Minibinder variants against small ribosomal subunit protein uS11

This site on small ribosomal subunit protein uS11 asks a binder to deal with several kinds of chemistry in a small space. A helix carries acidic, basic and hydrophobic side chains close together, and the loop and strand that follow expose backbone groups between nonpolar residues. Covering such a surface displaces water from polar and nonpolar atoms alike.

Target sequence: MNQTIKVKKKKKTITLGVVHIRASFNNTIVTFTDIQGNTISSASAGGNGFKGARKATPYAAQVTIDKASEKAKECGLKTISIRIGGPGAQRESAMRALFGQNFVVTSILDVSSIAHNGVRPPKRRRV

Starting design, a 63-residue minibinder: SRVRYMKRNLRIMEYYYRRTAAKAAGTDDPAEKEQARKFKRNVRKHRRLLAKAIAEEEAEQNQ

Here is the predicted structure of the unmutated complex.
Amino acid sequence: MNQTIKVKKKKKTITLGVVHIRASFNNTIVTFTDIQGNTISSASAGGNGFKGARKATPYAAQVTIDKASEKAKECGLKTISIRIGGPGAQRESAMRALFGQNFVVTSILDVSSIAHNGVRPPKRRRV
Amino acid sequence: SRVRYMKRNLRIMEYYYRRTAAKAAGTDDPAEKEQARKFKRNVRKHRRLLAKAIAEEEAEQNQ
Repeated sequence: MNQTIKVKKKKKTITLGVVHIRASFNNTIVTFTDIQGNTISSASAGGNGFKGARKATPYAAQVTIDKASEKAKECGLKTISIRIGGPGAQRESAMRALFGQNFVVTSILDVSSIAHNGVRPPKRRRV
Repeated sequence: SRVRYMKRNLRIMEYYYRRTAAKAAGTDDPAEKEQARKFKRNVRKHRRLLAKAIAEEEAEQNQ
């Protein structure tokens, strides 16, 4: 593999990325990034015209996922890792809409628990 | 291993699919039924990817 130096940096072709879903009580925000964290597309329920508590409804989550996914697919995205956070009930609707987008999902990680550290997790830690 | 995390991801996807299919069965809404079909297609795709990964792992062990 001595010829790994390649001058084939293709523009606008990002096939592998990460989707970040933040489902708060007041909003739904969806961001697709590449594996380095550079934003490919972003959408929010507020940015799609939903107001107040309607930003955290199942329908608002579906619209937000659909909108962000359209742009990500135009950039060539096919394979994603999912990182989902926030306590909002619309999380399930966001996941269903995302799975219907025909992406290949390599991992699913819930990232919501770290900010809630007033009560420690069970004392059973890995040794 | 890659196969283990693919199996876990597939179990999670199948859980969400069952709930989506149940919702679609309880309604006449064509959009809900279409979403369930697209989701089912994606589950089948992931099953094929898992089967391929298992076969590749076995082929590498036979070298």

All structures and outcomes described here are predicted by a model, and none comes from an experiment. In the starting design, binder helix 1 lies against target Glu92, Met95, Arg96 and Phe99 and reaches Thr106 and Ile108. Binder helix 2 meets Phe99 and follows the target loop from Asn102 to Val105. Each variant makes one mutation in the incumbent, the best binder so far, and is compared with it.

Variant 1. Lys45His changes a helix 2 lysine that hydrogen bonds to the backbone of target Asn102 and rests against Val104. The variant comes out behind in the prediction, and the starting design remains the incumbent. No reliable binding geometry emerges. Histidine is shorter, stiffer and mostly neutral, so it may be unable to reach the loop as lysine does.

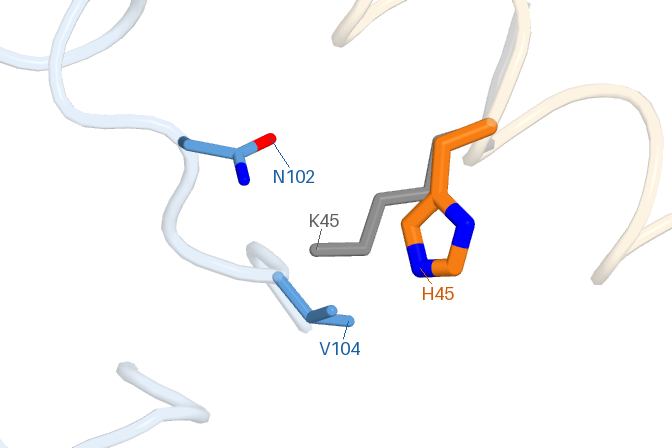
Lys45His overlaid on the incumbent's pose near target Asn102 and Val104, with the old side chain in gray, the new one in orange and target residues in blue. The close-ups each come from a single predicted structure, whose polar contacts are dashed; the discussion ignores those that don't recur across predictions.

Variant 2. Lys45Met replaces the same lysine, beside target Asn102 and Val104, with a flexible nonpolar chain. The mutation is predicted to destabilize the complex and is dropped. The binder's placement is uncertain, but methionine, which resembles lysine in shape, cannot donate a hydrogen bond. This suggests that the terminal amine matters.

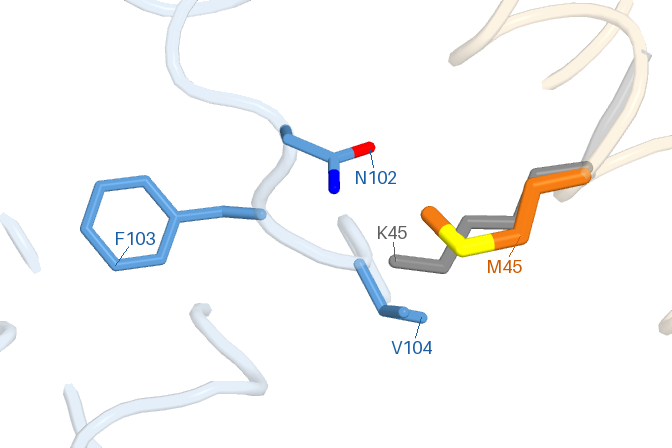
Lys45Met overlaid on the incumbent's pose, with target Asn102, Phe103 and Val104.

Variant 3. Thr20Asp puts an acid on helix 1 where threonine lies against target Arg96. The modelled interface deteriorates, so Thr20 stays. A salt bridge might seem likely, but there is no dependable pose to support one. Aspartate favors helices poorly and is costly to remove from water, either of which could outweigh the attraction.

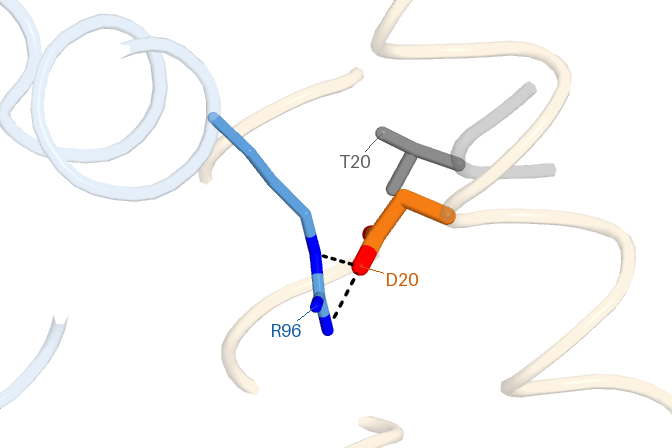
Thr20Asp beside target Arg96.

Variant 4. Tyr5Glu alters a residue early in helix 1 that only grazes target Thr106. This variant comes out ahead in the prediction and becomes the incumbent. Glu5 brushes target Thr106, Ser107 and Ile108, too lightly for these contacts to explain the gain. One possibility is that an acid near the N-terminus steadies a helix rich in positive charge.

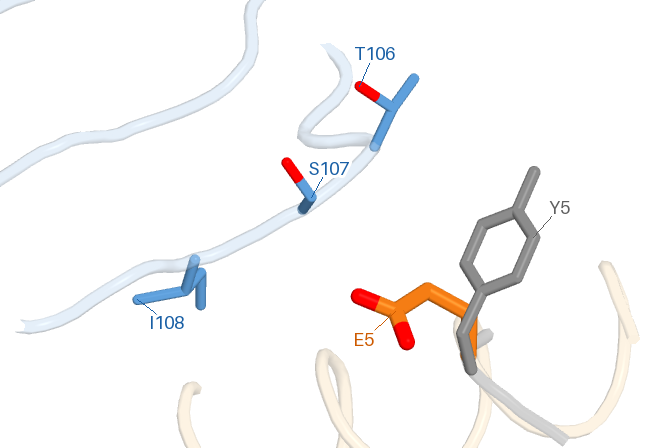
Tyr5Glu with target Thr106, Ser107 and Ile108.

Variant 5. Tyr16Val removes a helix 1 ring that spreads across target Glu92, Met95 and Phe99. It is expected to reduce affinity sharply and is not kept. The model cannot settle on a bound arrangement. Valine is probably too short to cover this stretch of the target helix, hydrophobic though it is.

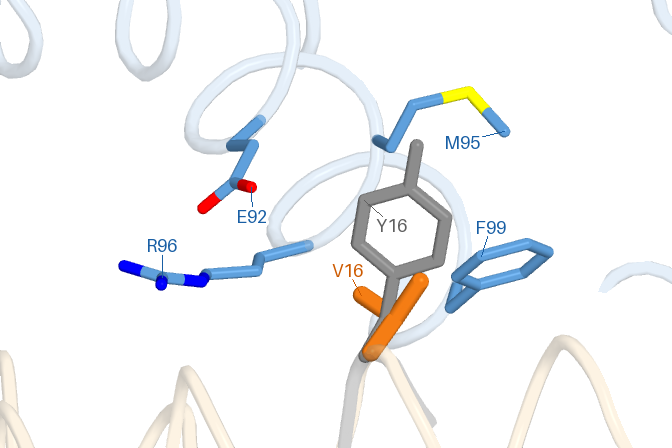
Tyr16Val overlaid on the incumbent's pose, with target Glu92, Met95, Arg96 and Phe99.

Variant 6. Met13Tyr introduces a ring on helix 1 where methionine presses against target Phe99. The prediction puts it far behind, and Met13 is retained. With no trustworthy pose, the cause can only be inferred: methionine can bend around the target's ring, whereas a rigid, wider tyrosine may crowd it or bury an unpaired hydroxyl.

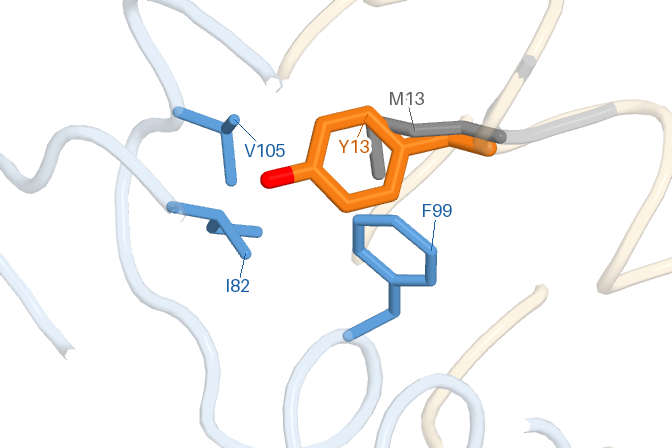
Met13Tyr overlaid on the incumbent's pose, with target Ile82, Phe99 and Val105.

Variant 7. Asn42Gln lengthens a helix 2 amide that hydrogen bonds to the backbone of target Phe99 and Phe103 and touches Asn102. The change is predicted to destabilize the complex, so the incumbent stands. Glutamine keeps the same partners. Elsewhere, binder Asn9 gains a hydrogen bond to the backbone of target Ile108, while binder Lys38 loses contact with target Gly100. The longer chain may preserve its bonds only by shifting the binder or accepting strain.

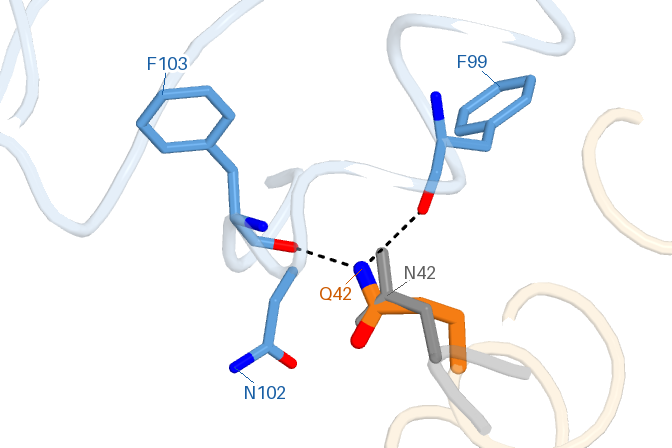
Asn42Gln with target Phe99, Asn102 and Phe103.

Variant 8. Lys45Met returns, now in the design carrying Glu5, where the lysine hydrogen bonds to both the backbone and the side chain of target Asn102. The modelled interface again deteriorates, and lysine stays. Methionine lies against target Val104 but makes no bond to Asn102. Binder Arg8 also loses its bond to the backbone of target Ile108, and binder Asn42 its packing against Asn102. Nonpolar contact apparently does not make up for the polar link.

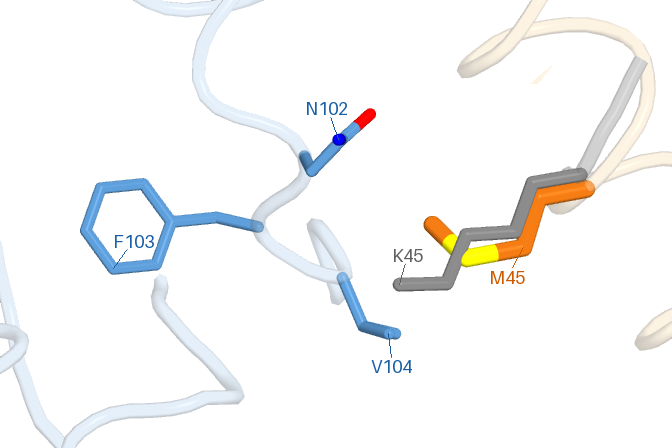
Lys45Met with target Asn102, Phe103 and Val104.

Variant 9. His46Tyr enlarges a helix 2 ring that sits on target Val104 and hydrogen bonds to the backbone of Val105. A large loss of affinity is expected, and the mutation is discarded. The variant has no well-defined pose. Tyrosine carries its polar group farther out than histidine does, probably too far to meet the same backbone without pushing the helix away.

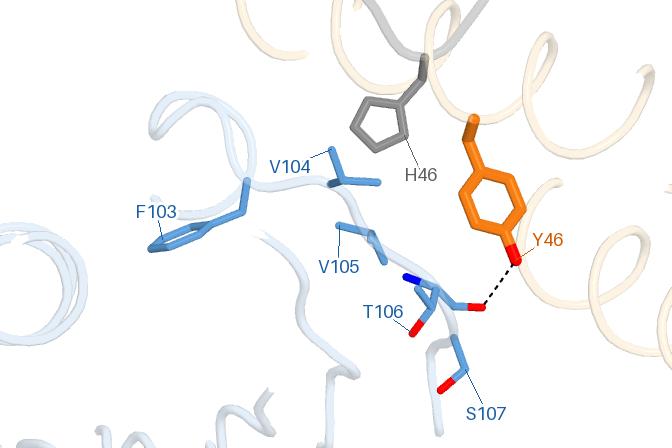
His46Tyr alongside the target segment from Phe103 to Ser107.

Variant 10. Tyr16Gln substitutes a flexible amide for the ring covering target Glu92, Met95 and Phe99. It is predicted to destabilize the complex severely, leaving Tyr16 in place. New contacts cannot be assigned with confidence. Since a small hydrophobic residue and a longer polar one both fare badly, the broad aromatic surface is likely what counts.

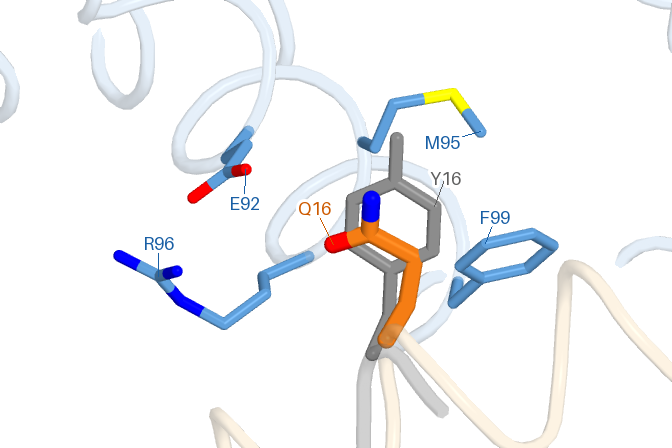
Tyr16Gln with target Glu92, Met95, Arg96 and Phe99.

Variant 11. Arg8Phe replaces a helix 1 arginine that hydrogen bonds to the backbone of Ile108 in the target strand. The variant falls far behind in the prediction and is set aside. Its position on the target is unresolved. Phenylalanine has no donor to offer the strand, and it also gives up any helix-stabilizing attraction to binder Glu5, so both losses may contribute.

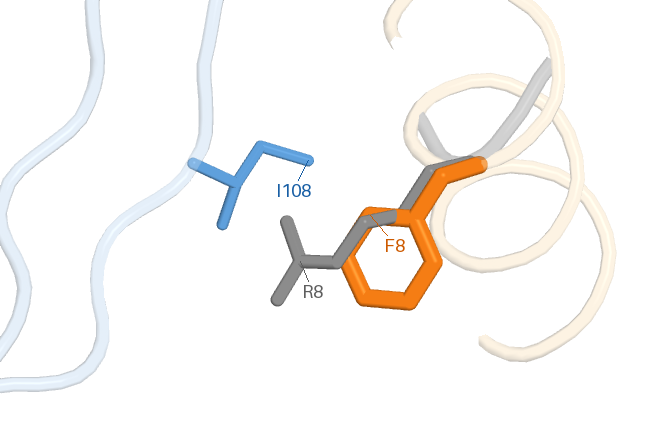
Arg8Phe overlaid on the incumbent's pose beside target Ile108.

Variant 12. Ile12His changes a helix 1 residue that makes hydrophobic contact with target Ile108. The modelled interface deteriorates badly, and isoleucine is kept. No convincing bound structure results. A flat, polar imidazole is presumably a poor partner for an aliphatic side chain, which cannot replace the hydrogen bonds that histidine makes with water.

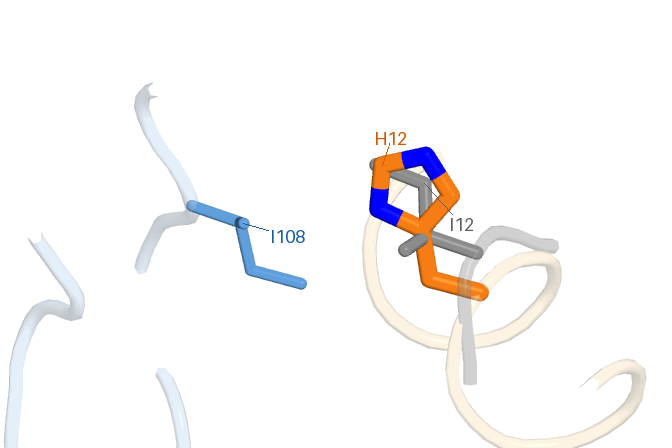
Ile12His beside target Ile108.

Variant 13. Asn42Tyr puts an aromatic ring in place of the amide bonded to the backbone of target Phe99 and Phe103. This is expected to reduce affinity greatly, so Asn42 remains. The binder cannot be placed reliably. Together with the milder setback for glutamine, the result suggests a tight space at the end of the target helix that suits a short amide.

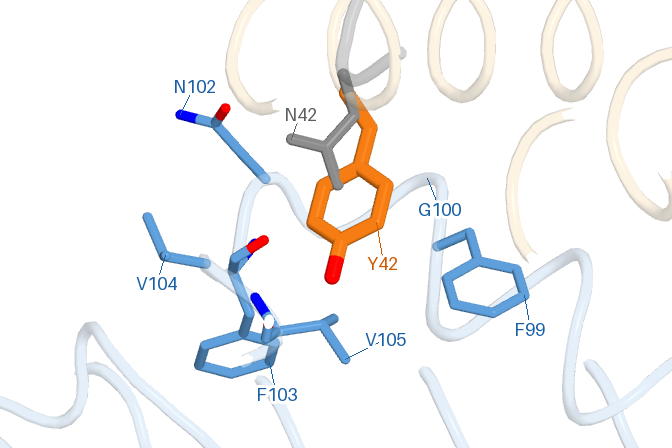
Asn42Tyr overlaid on the incumbent's pose, with target Phe99, Gly100 and Asn102 to Val105.

Variant 14. Phe39Asp swaps a helix 2 ring, which in the incumbent leans on target Arg96 and Phe99, for a short acid. Strong destabilization of the complex is predicted, and the incumbent is unchanged. The pose is too uncertain to interpret. Aspartate probably sacrifices the packing and brings a charge close to Phe99 and to backbone carbonyls. As at binder position 20, a nearby arginine is not enough to favor it.

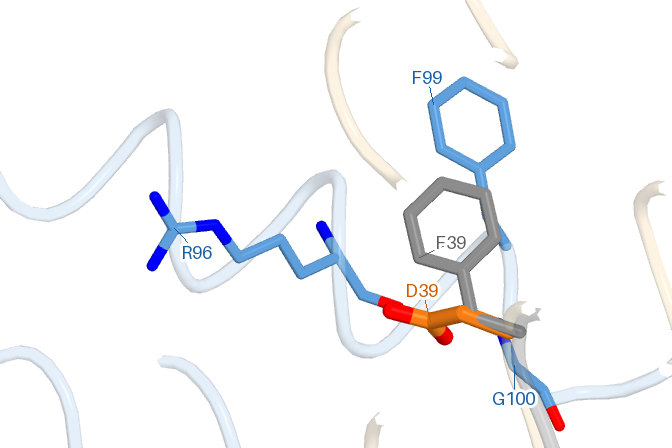
Phe39Asp with target Arg96, Phe99 and Gly100.

Variant 15. Ala31Gly removes a methyl group from a helix 2 position with no persistent target contact. The two designs come out about level in the prediction, and alanine is retained. Glycine likewise makes no steady contact. The position seems to contribute little to the interface, and any added flexibility has no evident cost.

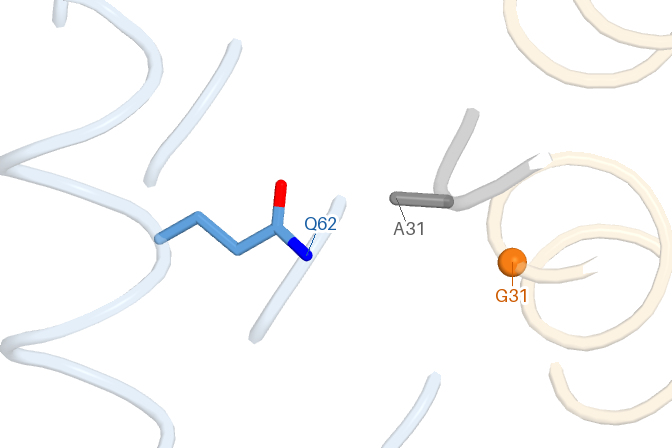
Ala31Gly with target Gln62.

Variant 16. Phe39Gln places a neutral amide where the ring meets target Arg96 and Phe99. The modelled interface improves, and this variant takes over as the incumbent. Gln39 still lies against both residues and adds a hydrogen bond to the backbone of Arg96. Binder Gln35 now bonds to that backbone too, and binder Ile12 gains contact with target Phe99. Unlike aspartate, glutamine seems long enough to preserve the packing, and it supplies a donor that both aspartate and phenylalanine lack.

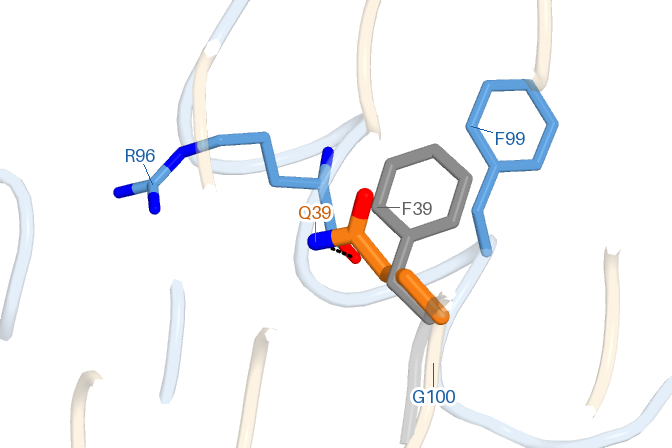
Phe39Gln with target Arg96, Phe99 and Gly100.

Variant 17. Gln35Leu exchanges the helix 2 amide newly bonded to the backbone of target Arg96 for a branched hydrocarbon. The mutation is predicted to stabilize the complex and is carried forward. Leu35 gives up the hydrogen bond and nestles against Arg96. With binder Gln39 already serving that backbone, covering the arginine's aliphatic stem may be worth more than another polar contact.

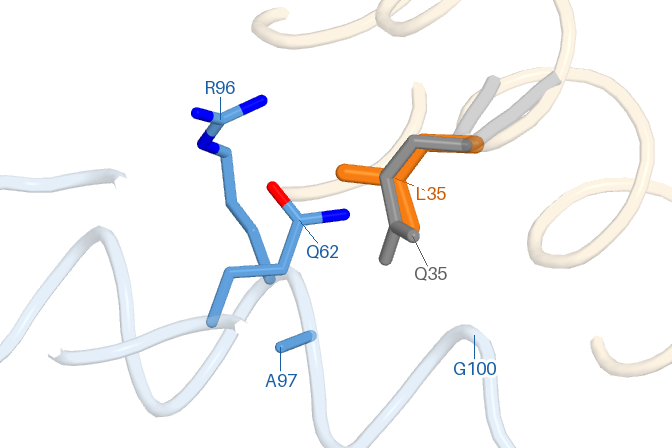
Gln35Leu with target Gln62, Arg96, Ala97 and Gly100.

The best design of the series combines Tyr5Glu, Phe39Gln and Gln35Leu. It comes out far ahead of the starting design in the prediction, and its interface is modelled with confidence.

Final sequence: SRVREMKRNLRIMEYYYRRTAAKAAGTDDPAEKELARKQKRNVRKHRRLLAKAIAEEEAEQNQ

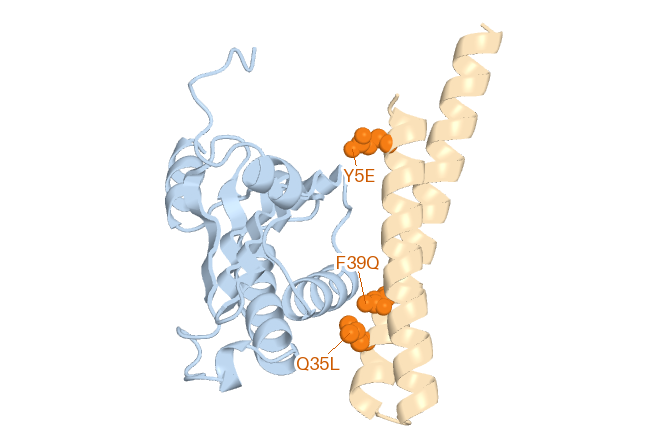
The whole final complex, with the target in pale blue, the binder in pale orange and the side chains that differ from the start as orange spheres.

Against this target, the predictions favor a closely fitted hydrophobic center on binder helix 1. It needs an aliphatic residue at position 12 for target Phe99 and Ile108, a pliable methionine at 13 for Phe99, and a broad aromatic ring at 16 over Glu92, Met95, Arg96 and Phe99.

Around that center, they favor polar side chains of suitable reach for the target's backbone. Binder Arg8 pairs with target Ile108, Gln39 with Arg96, His46 with Val105, and the short Asn42 with Phe99, Gln101 and Phe103. Lysine is preferred to histidine or methionine at binder position 45, although it is not among the final design's contacts. At the margin, glutamate is preferred to tyrosine at position 5.

Target Arg96 is favorably covered by leucine at binder position 35. In the final model it also forms a hydrogen bond with binder Thr20 and a salt bridge with binder Glu32, while target Glu92 pairs with binder Arg19, though no variant tests these salt bridges. The predictions argue against aspartate at binder positions 20 and 39, bulky rings at 8, 13 and 42, a larger ring at 46, histidine at 12, and loss of the ring at 16.